Engineer: The target is an MqsR family toxin from a type II toxin-antitoxin system in Burkholderiales: MAQPHGFKAVRAAVVAALLEGTYQHEARRHVDVKNLLATGEVSAVDLADLLRRSDGAGYTRSPLHGGLNIDCHILRASGWYVKFYFIDPVTIFISVHR

The starting binder is a nanobody: EVQLVESGGGLVQPGGSLTLSCAASGSIRFVIVMAWYRQAPGKKRELVAEIGFAGNTDYMDSVKGRFTISRDNAKNSVYLQMNSLRAEDTAVYYCAARILTRRGKEEDHWGQGTLVTVSS

Co-folded model of the target and the binder:
Amino acid sequence: MAQPHGFKAVRAAVVAALLEGTYQHEARRHVDVKNLLATGEVSAVDLADLLRRSDGAGYTRSPLHGGLNIDCHILRASGWYVKFYFIDPVTIFISVHR
Amino acid sequence: EVQLVESGGGLVQPGGSLTLSCAASGSIRFVIVMAWYRQAPGKKRELVAEIGFAGNTDYMDSVKGRFTISRDNAKNSVYLQMNSLRAEDTAVYYCAARILTRRGKEEDHWGQGTLVTVSS
């Protein structure tokens, strides 16, 4: 399965992952690296709605370290910061906060 | 089958240092997070430190500045450098990993534990 590339493809993929429940989280504690999706302080449906409204102005992409040729994606929407990457068939959230 | 194997535990004096190691092997597609937990007698198991594939770390407050977690993604291995050890660090230390299997399933796996004793 091809990696999404470009803002619209990335947004569509992460929104789909949130709505389908095909995502996981990188951290367990979420103290030093905040993830409000993992703690339940924001729901997957609400986060998907927030990201669906994003316009790409706050989108960034950078290589994820580790030599696997994987991109790390950041979406900023409505004051939220959302950082994640894709490992087919799942989406891995690193950070989700305001 | 996934297996986590710890090493490096032992007896050390207060103020001393130890390095714990853990390697994950088996039918693993991706290791999402690796962590060290510990459990002292009569206490609940607690998360000591964790490190994600991207290198982000999280530490319990009492070990910040003394312990350093690191990982080698090529070897699916995690390390815990423990410096300035105290008697209260005495515990069985467990390696844990959340992995993505070849079938795309998330699984949590644990090692058997390695004893660290800090005693004068």

How does it sit on the toxin?

Analyst: All structures and outcomes here are computed predictions, with nothing measured in a lab. Numbering runs sequentially along each chain, not by an antibody scheme.

The nanobody gathers around the target stretch from Q24 to V33. Binder E50 and D58 hydrogen bond to its backbone, and binder D108 pairs with target R28. Nearby, binder F30, F53 and L100 cover a hydrophobic surface that includes target L64, L68, Y85, I87 and V90.

Engineer: Does D58E, in CDR2, make the binder less effective?

Analyst: Yes, it is predicted to be less effective. The aspartate forms a salt bridge with target R29 and hydrogen bonds to the backbone of target H30, V31 and D32. Glutamate loses these and only grazes target K34. The charge is the same, so the extra length probably spoils the fit.

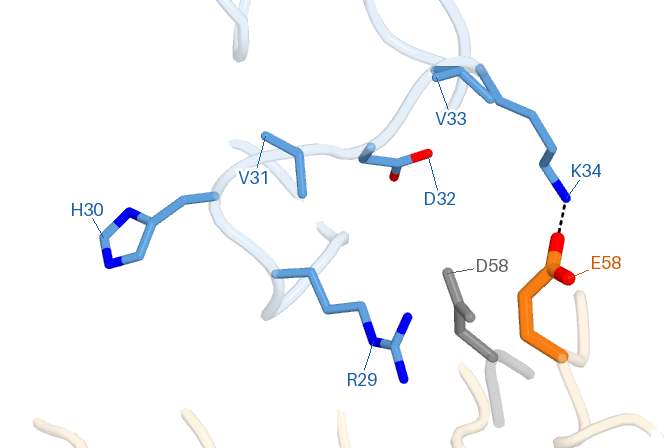
D58E beside target R29 through K34, with the old side chain gray, the new one orange and target residues blue. Here and below, any dashes link polar atoms that lie close in one sampled model; the text follows the consensus of the predictions, so the two can differ.

Engineer: Does D108Y, in CDR3, leave binding intact?

Analyst: Yes, and predicted binding improves, so the mutation is kept. The salt bridge with target R28 gives way to packing, plausibly because an aromatic ring suits arginine's flat charged group. Binder F53 and A54 also reach target I70 and I94, respectively, although binder D58 loses its salt bridge and some backbone bonds.

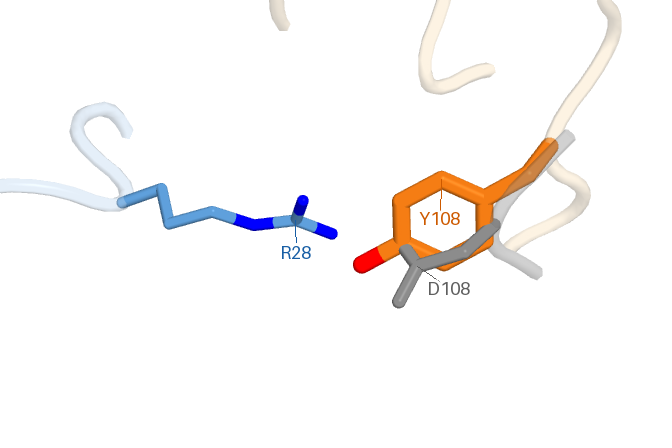
D108Y beside target R28.

Engineer: Does L100W gain or lose affinity compared with the best design so far?

Analyst: It loses a great deal of predicted affinity. In CDR3, leucine rests against target I87 and V90, while tryptophan keeps only V90. Binder I32 also loses its packing with target E26 and I92, suggesting that the large ring disturbs its neighbors.

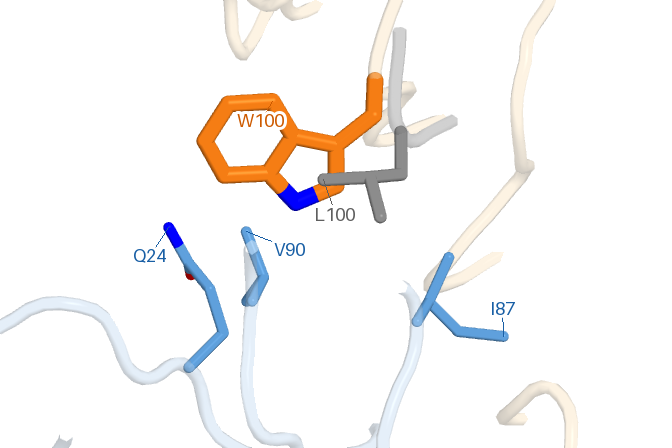
L100W with target Q24, I87 and V90.

Engineer: Would Y108E help or hurt the interaction?

Analyst: It is predicted to hurt. Glutamate restores a salt bridge with target R28, and binder D58 regains its own with target R29, while binder V33 loses contact with target E26. Both acids at position 108 trail tyrosine, so ring packing seems more useful here than charge pairing.

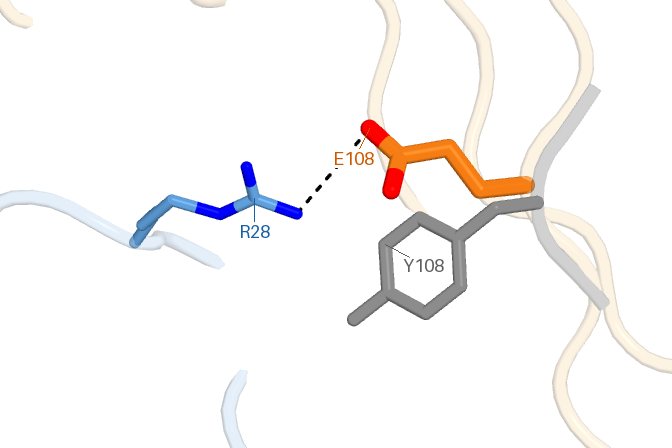
Y108E beside target R28.

Engineer: Is F53Y, in CDR2, worth synthesizing if I want tighter binding?

Analyst: Likely yes: predicted binding improves, and it joins D108Y in the best design so far. Tyrosine keeps the backbone hydrogen bond to target E26 and the packing with target L64 and L68, but loses target I70 and Y85. Binder D58 recovers its salt bridge with target R29. These mixed changes do not clearly explain the gain.

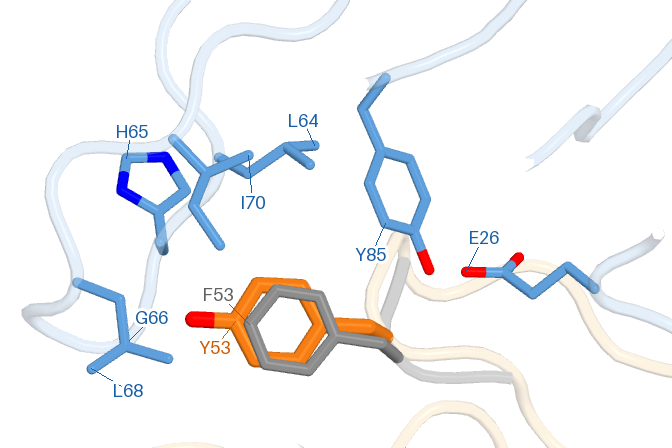
F53Y with target E26, L64, L68, I70 and Y85.

Engineer: Tell me what E50V does to affinity.

Analyst: It lowers predicted affinity sharply, and the variant has no reliably modelled placement. This CDR2 glutamate touches target A27 and hydrogen bonds to the backbone of target R28 and R29. Valine's short, nonpolar side chain cannot make those bonds, which probably removes an anchor.

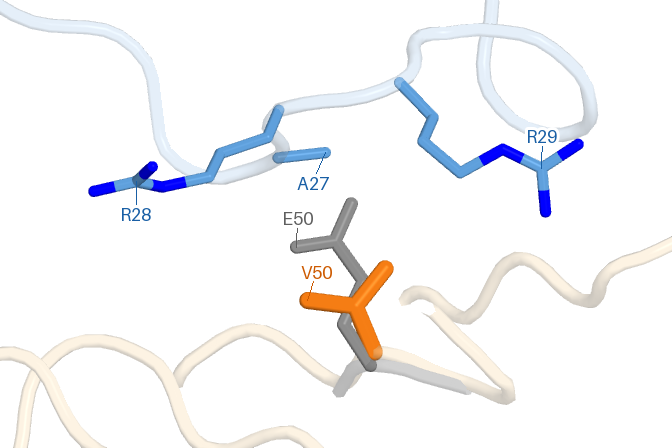
E50V laid onto the earlier design's pose, with target A27, R28 and R29.

Engineer: Does Y108W make the binder less effective?

Analyst: Yes, modelled binding is weaker. In the best design so far, tyrosine both packs against target R28 and hydrogen bonds to it. Tryptophan retains only the packing, and binder L100 loses target I87 and V90. Despite new hydrogen bonds elsewhere, tyrosine's size and hydroxyl appear to suit the site better.

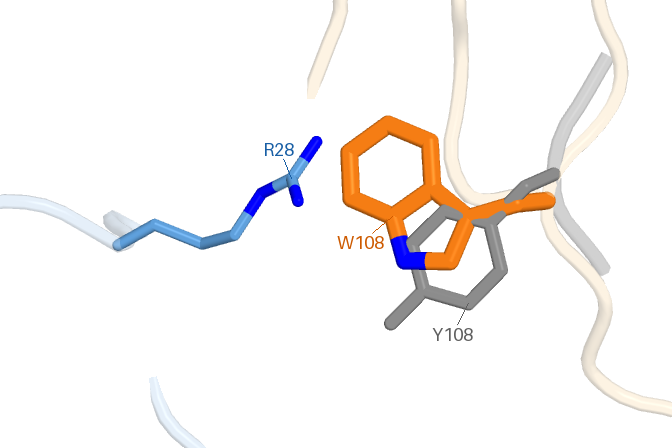
Y108W beside target R28.

Engineer: Does E106Q, also in CDR3, leave binding intact?

Analyst: No, it impairs predicted binding. Glutamine stays against target Q24 and even adds a hydrogen bond to it, so the contacts do not account for the loss. Removing negative charge near target R28 and R29 is one possible cause.

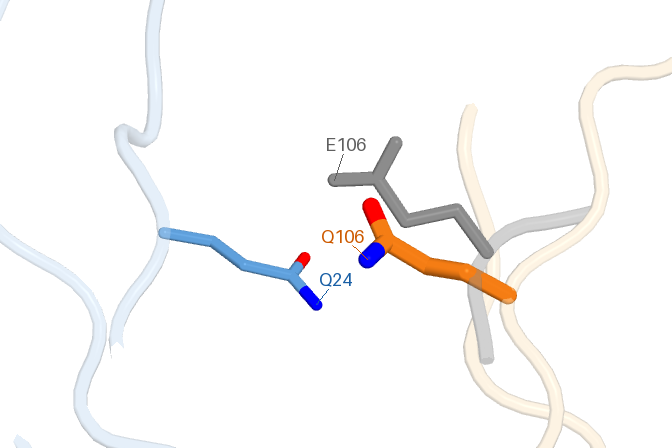
E106Q beside target Q24.

Engineer: Explain whether G52R gains or loses affinity.

Analyst: It loses heavily in the prediction, which settles on no dependable complex. This CDR2 glycine only brushes target E26, but it lies between binder E50 and Y53, both bonded to the target. There is probably no room for arginine.

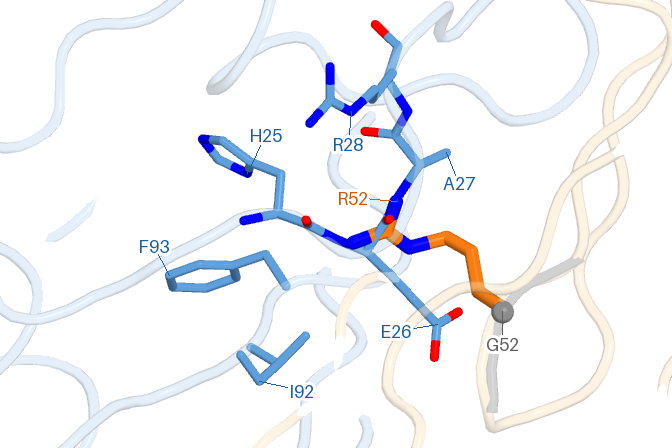
G52R laid onto the earlier design's pose, with target H25 through R28, I92 and F93.

Engineer: Would I32K, in CDR1, help or hurt?

Analyst: It helps predicted binding and is carried forward with F53Y/D108Y. Lysine preserves isoleucine's packing against target E26 and I92 and adds hydrogen bonds to target Q24 and the backbone of target H25. Its carbon chain apparently stands in for isoleucine while its amine reaches polar partners. The gain comes despite losses elsewhere, including binder R98's bond to that same H25 backbone.

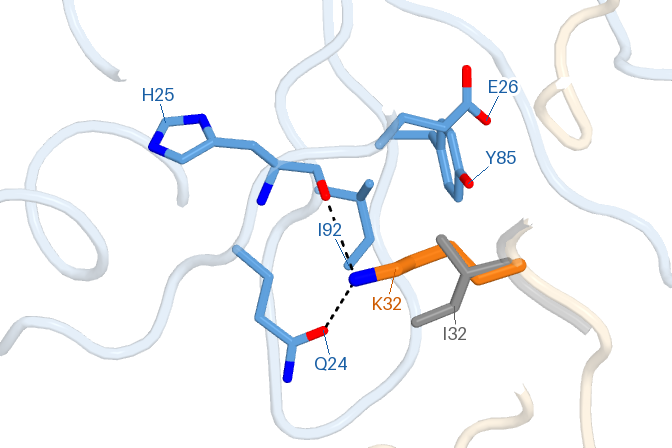
I32K with target Q24, H25, E26, Y85 and I92.

Engineer: Is R103P worth making for tighter binding?

Analyst: No, it is expected to bind far worse. The CDR3 arginine only skims target P89, and proline packs against it, but binder N56 loses target V33 and binder D58 loses target D32. Proline's constrained backbone may reshape the loop and shift how the nanobody sits.

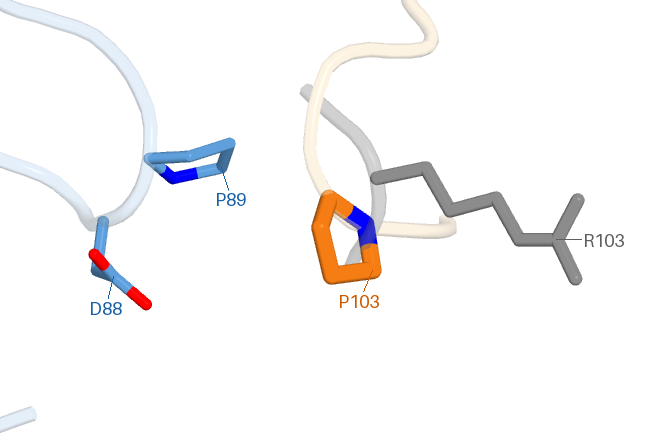
R103P beside target D88 and P89.

Engineer: What does F30S do to affinity?

Analyst: It lowers computed affinity greatly, leaving no trustworthy bound arrangement. This CDR1 phenylalanine lies against target L68, I70, Y85 and I87. Small, polar serine presumably cannot cover that hydrophobic patch.

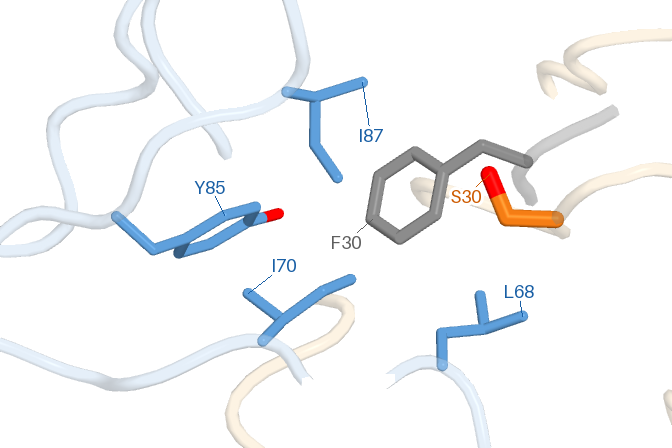
F30S laid onto the earlier design's pose, with target L68, I70, Y85 and I87.

Engineer: Does L100H render the binder less effective?

Analyst: Yes, far less effective in the prediction. Histidine trades leucine's contact with target I87 for a hydrogen bond to target Q24. Binder F30 also loses target I70 and Y85, and binder K32 loses its bond to target H25. With the tryptophan result, this suggests that the site prefers a moderately sized aliphatic side chain.

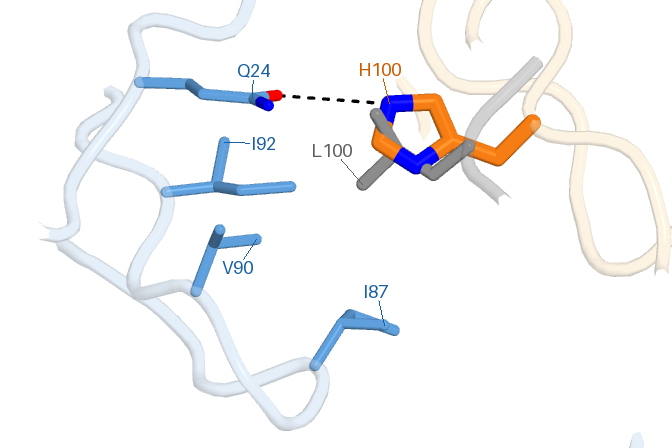
L100H with target Q24, I87, V90 and I92.

Engineer: Does V33L, in the binder's CDR1, leave binding intact?

Analyst: No, it severely impairs predicted binding. Valine sits against target E26, which leucine hardly touches. Binder F30 loses target I70, and the salt bridge from binder K64 to target D32 disappears. The longer, differently branched side chain may unsettle a close fit.

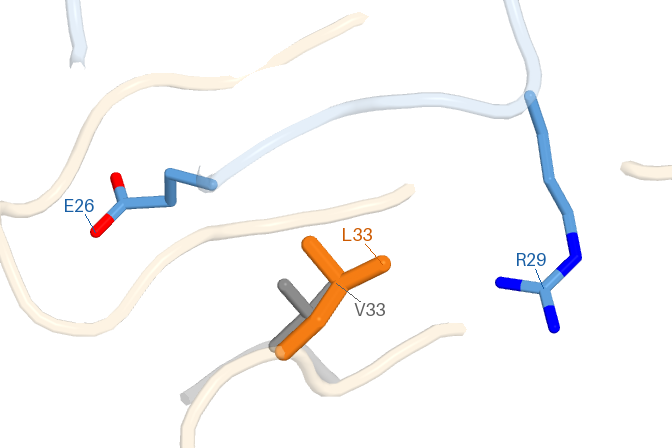
V33L with target E26 and R29.

Engineer: Does Y53K gain or lose affinity against the best design so far?

Analyst: Predicted affinity falls steeply, and the binder cannot be placed with confidence. Tyrosine lies against target L64, L68 and I70 while its backbone bonds to target E26. Phenylalanine is also accommodated, so a charged, flexible chain is probably a poor substitute for a ring on this nonpolar surface.

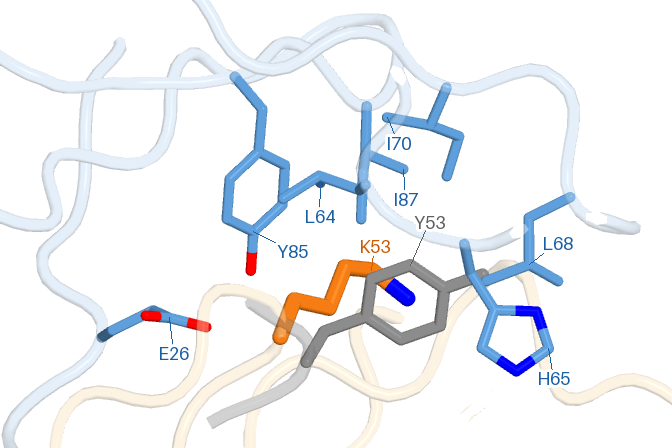
Y53K laid onto the earlier design's pose, with target E26, L64, L68 and I70.

Engineer: Would N56I, in CDR2, help or hurt?

Analyst: Neither, really: predicted binding is about the same, so asparagine stays. Isoleucine keeps the contact with target V33 and adds target E26, A27 and I94. Losses elsewhere, including binder E50's bond to the target R28 backbone, may cancel the extra packing in this step.

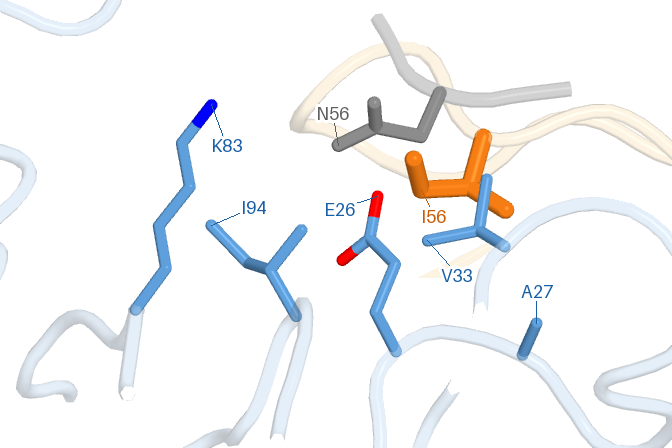
N56I with target E26, A27, V33, K83 and I94.

Engineer: Is F30W worth synthesizing for tighter binding?

Analyst: No, it is predicted to bind far worse. Tryptophan keeps phenylalanine's contacts with target L68, Y85 and I87 and exchanges I70 for I92. Elsewhere, binder V33 loses target E26, and binder N56 loses target V33. The larger ring may push neighboring parts of the interface out of place. Taken with the serine result, this points to a site closely matched to phenylalanine's size.

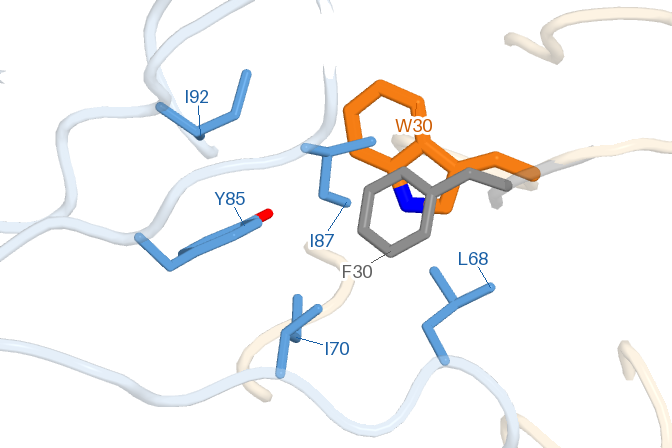
F30W with target L68, I70, Y85, I87 and I92.

Engineer: Tell me what R103I does to affinity.

Analyst: It leaves modelled affinity about the same, and arginine stays. Either side chain makes only glancing contact with target P89, and contacts around target R28 merely reshuffle. Since isoleucine is tolerated, the proline penalty more likely reflects backbone constraint than the loss of arginine's charge.

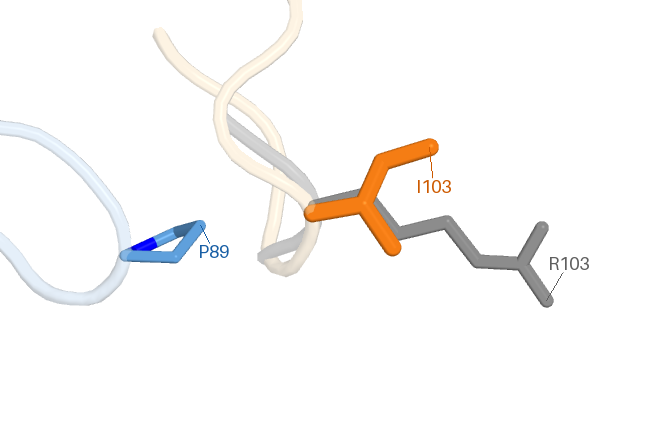
R103I beside target P89.

Engineer: Which design is best overall?

Analyst: The one carrying I32K/F53Y/D108Y. It is predicted to bind far better than the starting nanobody, and its interface is modelled with confidence. Its sequence is: EVQLVESGGGLVQPGGSLTLSCAASGSIRFVKVMAWYRQAPGKKRELVAEIGYAGNTDYMDSVKGRFTISRDNAKNSVYLQMNSLRAEDTAVYYCAARILTRRGKEEYHWGQGTLVTVSS

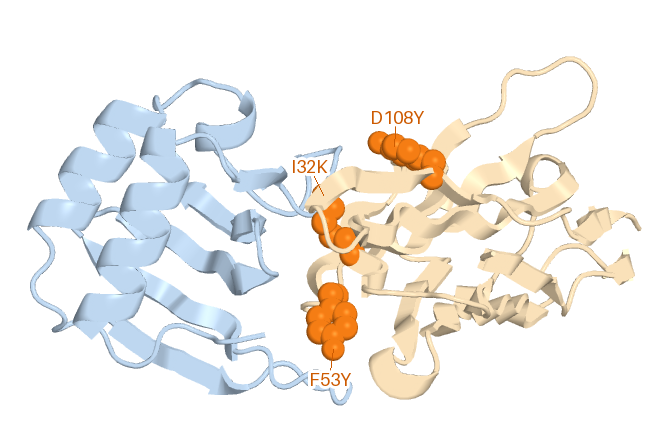
The whole final complex, with the target pale blue, the binder pale orange and the I32K/F53Y/D108Y side chains as orange spheres.

Engineer: What does this target want from a binder?

Analyst: The predictions favor closely fitted cover for the hydrophobic surface formed by target L64, L68, I70, Y85 and I87. On the binder, that means phenylalanine at 30, an aromatic ring at 53, preferably tyrosine, and leucine at 100.

Along the target stretch from Q24 to D32, they favor side chains that combine packing with polar bonds. Binder K32 reaches target Q24 and the H25 backbone, and binder Y108 both lies against target R28 and hydrogen bonds to it, doing better than either acid or tryptophan. The binder's acids are best kept elsewhere: E50 at the target R28 backbone, the short D58 beside target R29, and E106, which pairs with target R28 in the final design.

The predictions argue against extra bulk at binder positions 30, 33, 52 and 100, against serine, lysine and histidine at 30, 53 and 100, respectively, and against proline at 103. Binder positions 56 and 103 both accept isoleucine, but with no predicted gain.